Mutations in a nanobody modelled against a phage tail protein

The target was a phage tail protein of bacterial origin, possibly a single domain of the full protein.

Target sequence: MSTKITIPQFAICINNHGYEDDLIVRMVYQVLPDEAATQSNYLRIVDETGEDYLYPAAFFIPIIVPNEAEQLLLNAA

Starting nanobody sequence: QVQLVESGGGLVQPGRSLRLSCAASGYRLRKQFAAWYRQAPGKQRELVASIEHGEPPEYADSVKGRFTISRDNGKNTVYLQMNSLKPEDTAVYYCNVDLHRYWGQGTQVTVSS

In silico complex, binder last:
């Protein structure tokens, strides 16, 4: 029986040390589901390159966006 | 598509050295997690060495002091330098990135006199 896990859809970057080419502080990024990453304190982030990579979860704060913004953020990527 | 291509395996005598390479395409190694695993016949796959941003490399006790993991971001390649090889190091060695998500095809290392 799987445990229900609430995974954020979006997070704001608050730290980009060591990843300055791929993350911009104060930008909102899409978070993709990845149970193994979450268990290891990573988030799977669609970064500035448009591809997904794992980043330290502590570099982000999860946020909830209005429905109006959701599609625009996904399409702006 | 992400592809990992391992090379550098072979048959060598005990005490010799080999250098394994894992060239990535479609995935930027940069400062992300990367690791080498190995699997001997009849055994489970085990972690040999791993490297990630901001942390020293980690090694299995059985290889510490003999093996060195490194990477070259300009070549998008991860390496495993294997010195003082022993027969118990005989295995298929696998490159792994993205926390078990992507794996290479494996390269055979055989240490035998």
């Amino acid at each position: 029986m799987s445990t229900k896990i609430t995974i954020p859809q979006f997070a704001i970057c608050i730290n980009n040390h060591g990843y300055e080419d791929d993350l911009i502080v104060r930008m909102v990024y899409q978070v993709l589901p990845d149970e193994a990453a979450t268990q290891s304190n990573y988030l799977r982030i669609v970064d500035e390159t448009g591809e997904d990579y794992l980043y330290p979860a502590a570099f982000f704060i999860p946020i909830i966006v209005p429905n109006e913004a959701e599609q625009l953020l996904l399409n702006a990527a | 598509q992400v592809q990992l291509v391992e090379s550098g395996g072979g048959l060598v005598q005990p005490g010799r050295s080999l250098r394994l390479s894992c060239a990535a395409s479609g995935y930027r190694l940069r400062k992300q997690f990367a690791a080498w695993y190995r699997q001997a016949p009849g055994k489970q796959r085990e972690l040999v060495a791993s490297i990630e941003h901001g942390e020293p490399p980690e090694y299995a006790d059985s290889v510490k002091g003999r093996f060195t993991i490194s990477r070259d971001n300009g070549k998008n390649t991860v390496y495993l330098q294997m010195n003082s090889l022993k027969p118990e190091d005989t295995a298929v060695y696998y490159c792994n990135v993205d926390l078990h998500r992507y794996w290479g095809q494996g390269t055979q290392v055989t240490v035998s006199s």

The site on the target combined aromatic and aliphatic residues (Y19, A37, Y42, Y53, L54, Y55 and F59) with acidic ones (D21, D22, D47 and D52) and the basic R44. It spanned strands, helices and loops, including the loop carrying H17 and G18. Numbering here is sequential along each chain and follows no antibody convention. All structures and outcomes were computed rather than measured, so each statement about binding is a prediction drawn from a modelled interface.

Each variant was made from, and compared with, the best design so far, called the reference. The starting nanobody was the first reference.

The first variant carried R101P in CDR3. Binder R101 formed a salt bridge with target D52 and lay against target R44, despite their shared positive charge. Predicted affinity was lower, and the mutation was dropped. The variant could not be placed reliably on the target, so its contacts were unknown. Proline has no charge to offer D52 and also restricts the backbone, and either effect may have mattered.

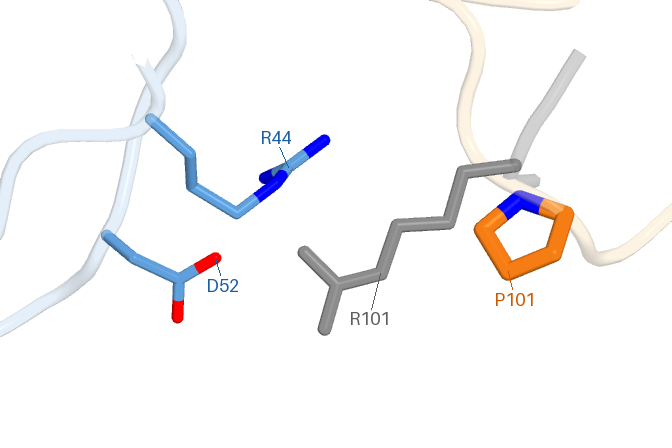
R101P laid onto the earlier design's pose, with the old side chain in gray, the new one in orange, and target R44 and D52 in blue. Throughout, dashed lines are the polar contacts of just the one model drawn; the text goes by what most predictions agree on, which may be fewer bonds.

In CDR1, Q32V replaced a glutamine that rested against target Y53. The modelled interface deteriorated, and no dependable pose emerged. Valine is shorter and branches close to the backbone, so it may have been unable to reach the tyrosine ring as glutamine had.

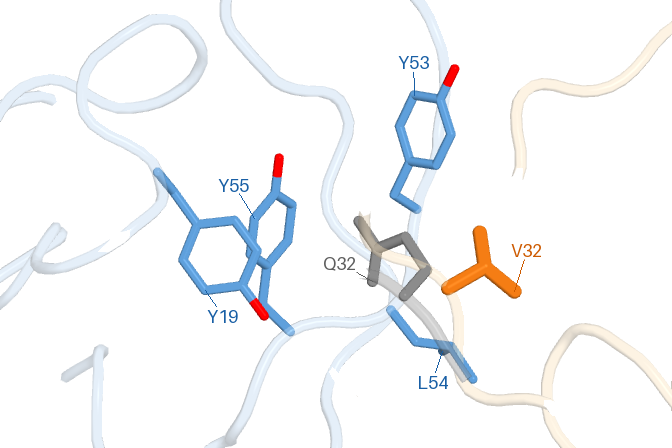
Q32V with target Y19, Y53, L54 and Y55.

L99P changed the CDR3 leucine that sat in a hydrophobic patch formed by target A37, Y42 and L54. This variant had lower predicted affinity and an uncertain placement. Proline would probably fill less of the patch than leucine, and it could also have bent the loop.

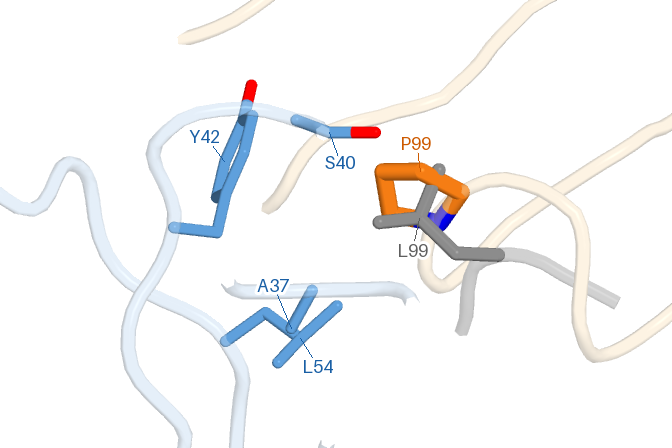
L99P with target A37, S40, Y42 and L54.

The next variant combined L99F and R101T, altering both the leucine on target A37, Y42 and L54 and the arginine beside target R44 and D52. The modelled interface deteriorated, with no trustworthy contacts to inspect. Phenylalanine may have been too bulky for the patch, and threonine could not form a salt bridge, but their effects could not be separated.

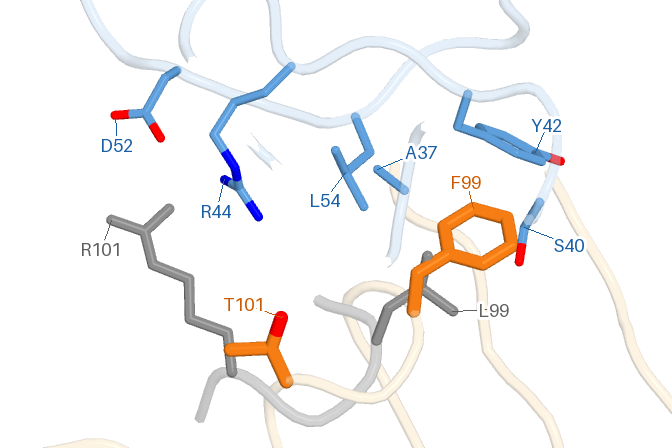
L99F and R101T with target A37, S40, Y42, R44, D52 and L54.

R28I removed a CDR1 arginine that formed salt bridges with target D22 and D47, lay against target Y53 and made a backbone hydrogen bond to that tyrosine. Predicted affinity came out lower, and the binding geometry was unresolved. Isoleucine could in principle keep the backbone bond, so the likelier cost was the loss of a long, positive side chain between the aspartates.

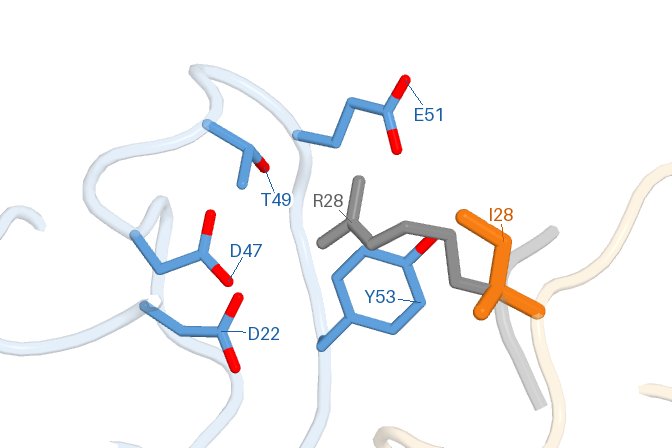
R28I with target D22, D47, T49, E51 and Y53.

D98H changed a CDR3 aspartate that paired with target R44 and touched target L54, while sitting near the like charge of target D52. The modelled interface deteriorated. No reliable pose was available, but giving up the salt bridge to R44 plausibly cost more than any relief from repulsion by D52.

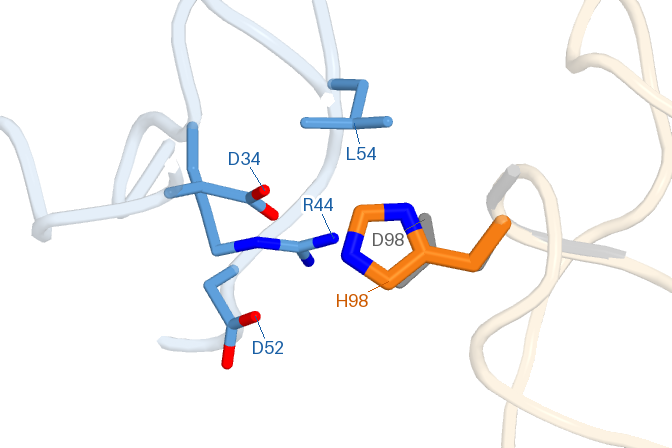
D98H laid onto the earlier design's pose, with target D34, R44, D52 and L54.

R101V put a small hydrophobic residue in place of the CDR3 arginine that bridged to target D52 and leaned on target R44. Predicted affinity was lower, and the variant's position remained uncertain. Valine restricts the backbone less than proline does, so this result pointed to the arginine side chain itself as the useful feature.

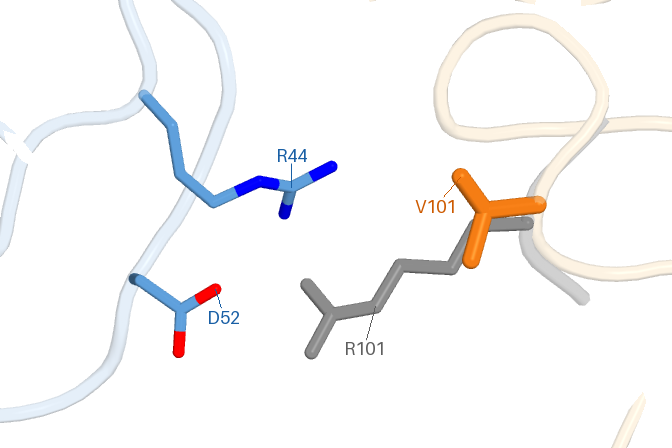
R101V with target R44 and D52.

G26R and R28M were made together in CDR1. Binder G26 only grazed target E51, whereas R28 engaged target D22, D47 and Y53. The modelled interface deteriorated, and the new side chains could not be located with confidence. The loop's net charge was unchanged, which suggested that the arginine's exact position mattered, although losing the flexible glycine could also have contributed.

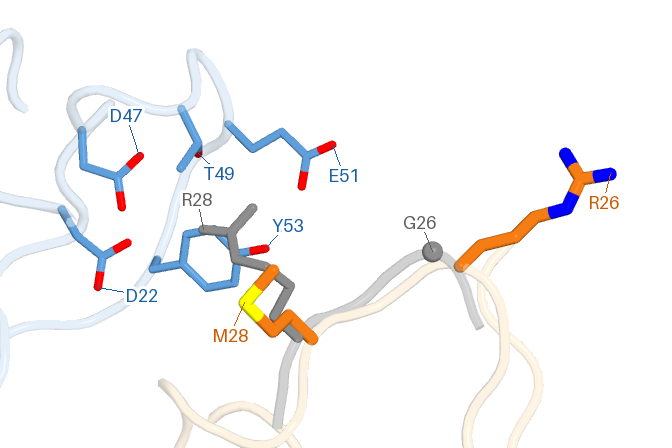
G26R and R28M with target D22, D47, T49, E51 and Y53.

D98E and L99Y enlarged neighbouring CDR3 residues, the aspartate paired with target R44 and the leucine seated on target A37, Y42 and L54. The pair gave lower predicted affinity and no dependable pose. Glutamate kept the charge but extended its reach, and tyrosine added bulk and a polar hydroxyl. Either might have disturbed a close fit. The starting design remained the reference.

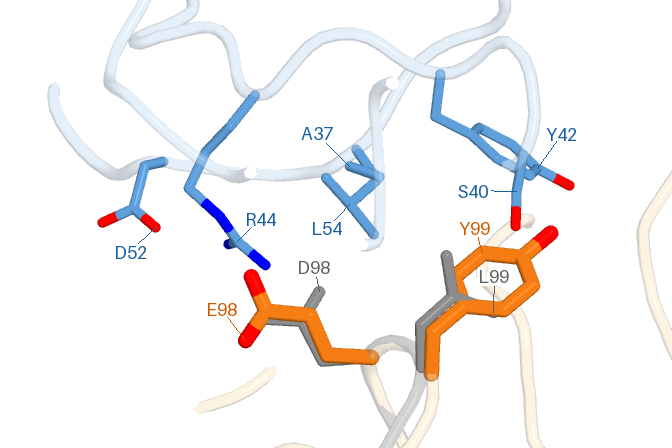
D98E and L99Y laid onto the earlier design's pose, with target A37, S40, Y42, R44, D52 and L54.

In CDR2, G54L added a side chain where glycine had made no consistent contact with the target. Predicted affinity was higher, and this variant became the reference. The new leucine settled against target Y19 and F59. Elsewhere, binder K31 gained a salt bridge with target D22, binder Q32 a hydrogen bond to the backbone of target L54, and binder H53 a hydrogen bond to the backbone of target G18. The leucine probably covered exposed aromatic surface and may have helped seat the neighbouring loops.

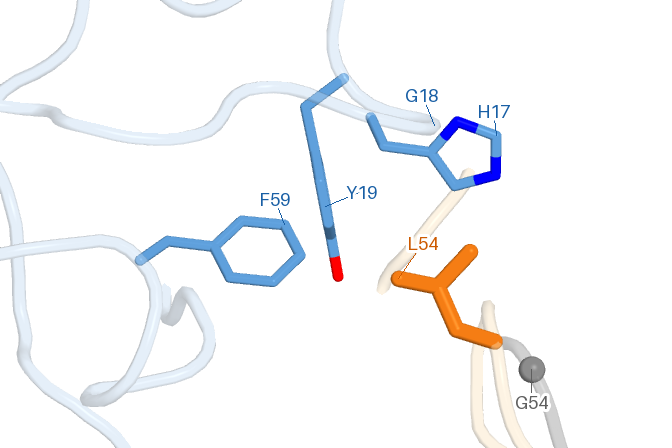
G54L with target H17, G18, Y19 and F59.

On that background, Q32M replaced the CDR1 glutamine that touched target Y53 and now hydrogen bonded to the backbone of target L54. The modelled interface deteriorated, and the variant was set aside. Its pose was uncertain, but methionine lacks glutamine's amide, so losing that hydrogen bond was a possible cause in this setting.

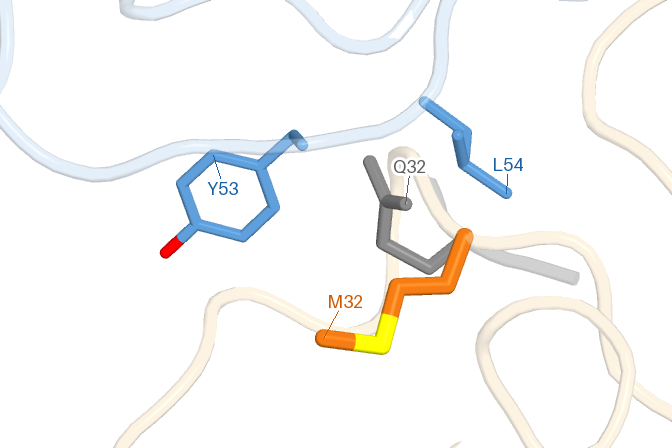
Q32M with target Y53 and L54.

R101E reversed the charge of the CDR3 residue lying against target R44 and paired with target D52. Predicted affinity was far lower, with no reliable placement. Glutamate might have attracted R44, but it would also have brought another acid close to target D52 and binder D98. Together with the proline and valine results, this suggested that pairing with D52 outweighed the repulsion from R44.

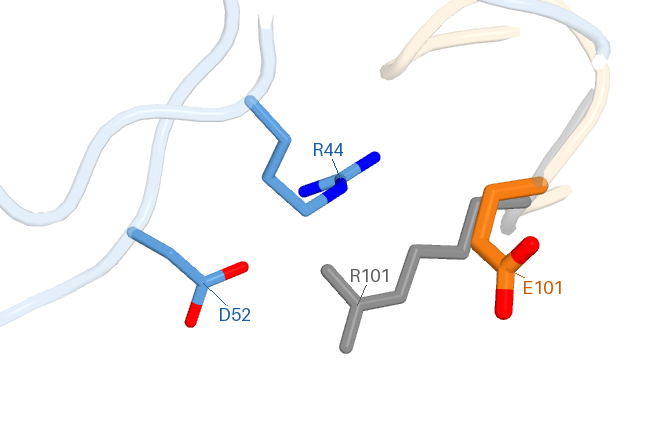
R101E with target R44 and D52.

D98E was then made alone, lengthening by a methylene group the CDR3 acid that bridged to target R44. The modelled interface deteriorated, and the glutamate's contacts could not be established. Since the charge was preserved, the position seemed to depend on the shorter reach of aspartate as well.

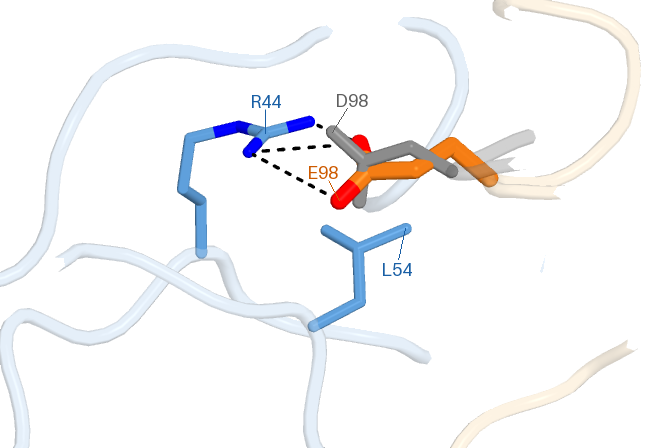
D98E with target R44 and L54.

K31N changed a CDR1 lysine that hydrogen bonded to the backbone of target G18, rested on target Y19 and formed a salt bridge with target D22. The modelled interface improved, and K31N joined G54L in the reference. Asparagine kept the G18 and Y19 contacts without the salt bridge. Binder R30 gained a salt bridge with target D21, while binder H53 moved its hydrogen bond from the backbone of target G18 to that of H17 and came against target F59. Binder Q32 lost its hydrogen bond to the target backbone, and binder L54 left target Y19. The shorter side chain may have allowed a better overall arrangement, though no single contact explained the gain.

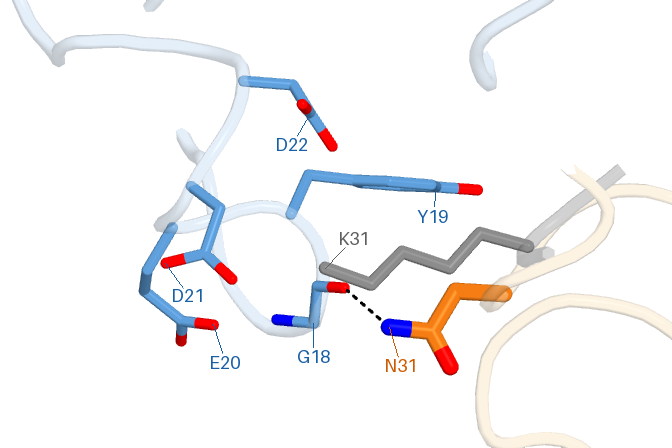
K31N with target G18, Y19, E20, D21 and D22.

R28N in CDR1 was combined with E52K in CDR2. Binder R28 still engaged target D22, D47 and Y53 and by now also hydrogen bonded to target Y55, while binder E52 hydrogen bonded to target Y42. Predicted affinity was lower, and neither mutation was kept. N28 preserved the backbone bond and packing with Y53 but lost the salt bridges and the bond to Y55. K52 merely brushed Y42. Lost polar contacts at either position could have accounted for the result.

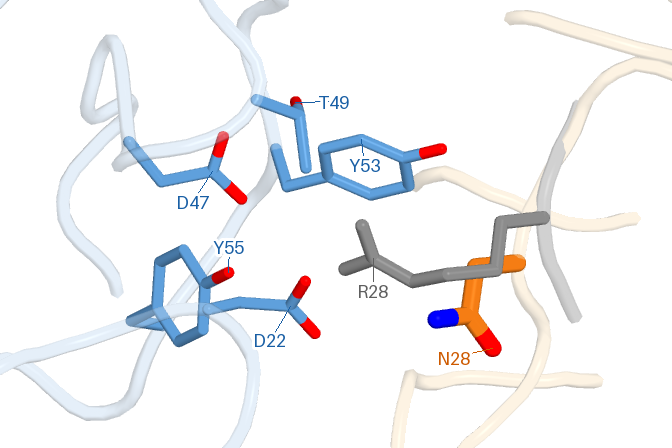
R28N with target D22, D47, T49, Y53 and Y55.

Q32M and F33Y were introduced together in CDR1. In this reference, binder Q32 only leaned on target Y53, and binder F33 made marginal contact with target Y42. The modelled interface improved, and both mutations were carried forward. M32 lay among target Y19, Y53 and Y55, while Y33 remained at the fringe of Y42. A flexible, sulfur-containing side chain suits such an aromatic cluster, and glutamine no longer had a hydrogen bond to forfeit. That might explain the contrast with Q32M alone, but both K31N and F33Y distinguished the two variants, so methionine could not be given sole credit.

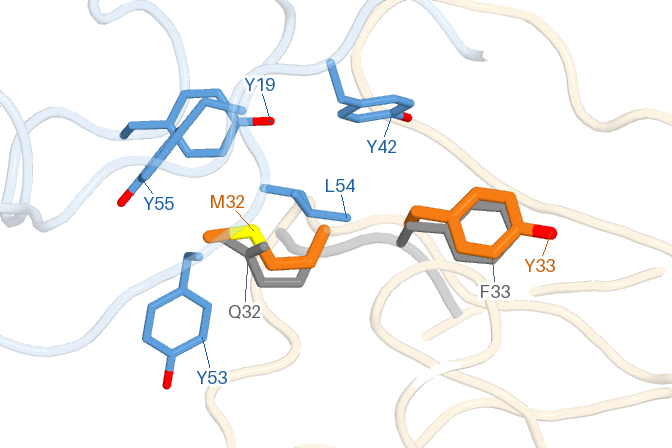
Q32M and F33Y with target Y19, Y42, Y53, L54 and Y55.

H53V replaced the CDR2 histidine that hydrogen bonded to the backbone of target H17 and contacted target G18, Y19 and F59. Predicted affinity was lower, so histidine stayed. Valine retained only the Y19 contact, although binder L54 picked up target P56. The position appeared to benefit from a ring that could both pack and hydrogen bond.

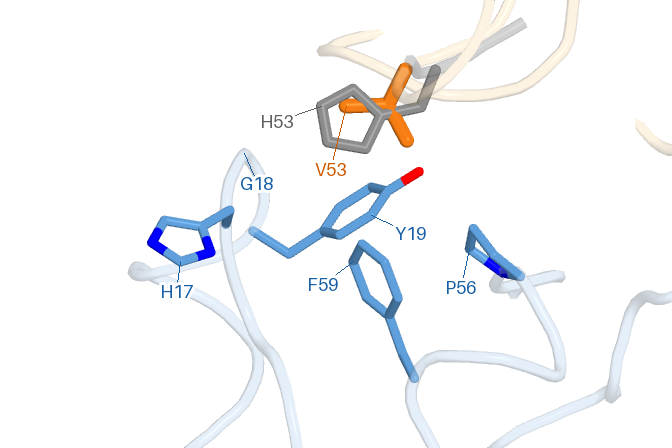
H53V with target H17, G18, Y19, P56 and F59.

R30A truncated the CDR1 arginine that formed salt bridges with target D21 and D22. Predicted affinity was essentially unchanged, and the reference was retained. Alanine lost those bridges and only skimmed target Y19, so the contacts did not explain the result. The bridges may have contributed little once the cost of desolvating and ordering the arginine was paid.

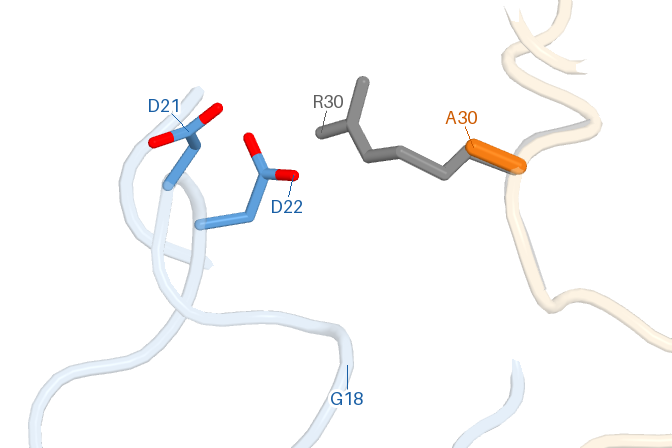
R30A with target G18, D21 and D22.

The best design overall carried K31N, Q32M, F33Y and G54L. Its predicted affinity was far higher than that of the starting nanobody, and its interface was modelled with moderate confidence.

Final nanobody sequence: QVQLVESGGGLVQPGRSLRLSCAASGYRLRNMYAAWYRQAPGKQRELVASIEHLEPPEYADSVKGRFTISRDNGKNTVYLQMNSLKPEDTAVYYCNVDLHRYWGQGTQVTVSS

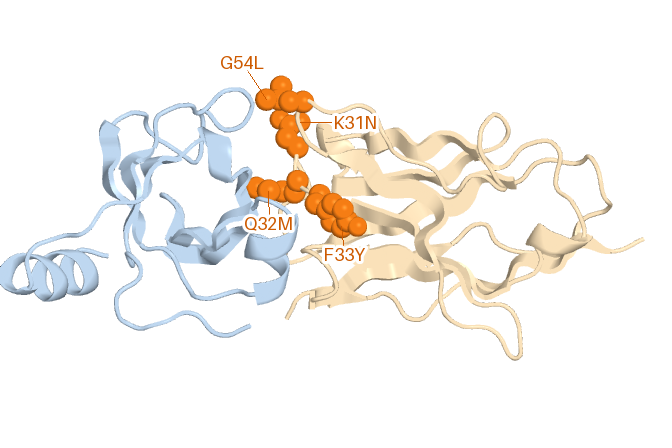
The whole final complex, with the target in pale blue, the binder in pale orange and the side chains that differ from the start as orange spheres.

The predictions favored a binder that covered the target's aromatic surface while keeping particular charges in place. The charged positions were binder R28, facing target D22 and D47, binder D98, facing target R44, and binder R101, facing target D52. For packing, the models favored leucine at binder 99 against target A37, Y42 and L54, and leucine at binder 54 against target F59. Binder M32 suited the target's tyrosine cluster when accompanied by N31 and Y33. Along the target loop from H17 to Y19, the preferred binder residues were N31 and H53, which combined packing with hydrogen bonds to the target backbone.

The predictions argued against neutralizing binder positions 28, 98 or 101, and most strongly against an acid at 101. They also disfavored lengthening D98, proline at 99, and valine at 32 or 53. Aromatic residues at 99 and lysine at 52 appeared only alongside other mutations, so the evidence against them was weaker. Binder R30 could be reduced to alanine with little predicted effect, so a modelled salt bridge was not in itself a sign that this target required the residue.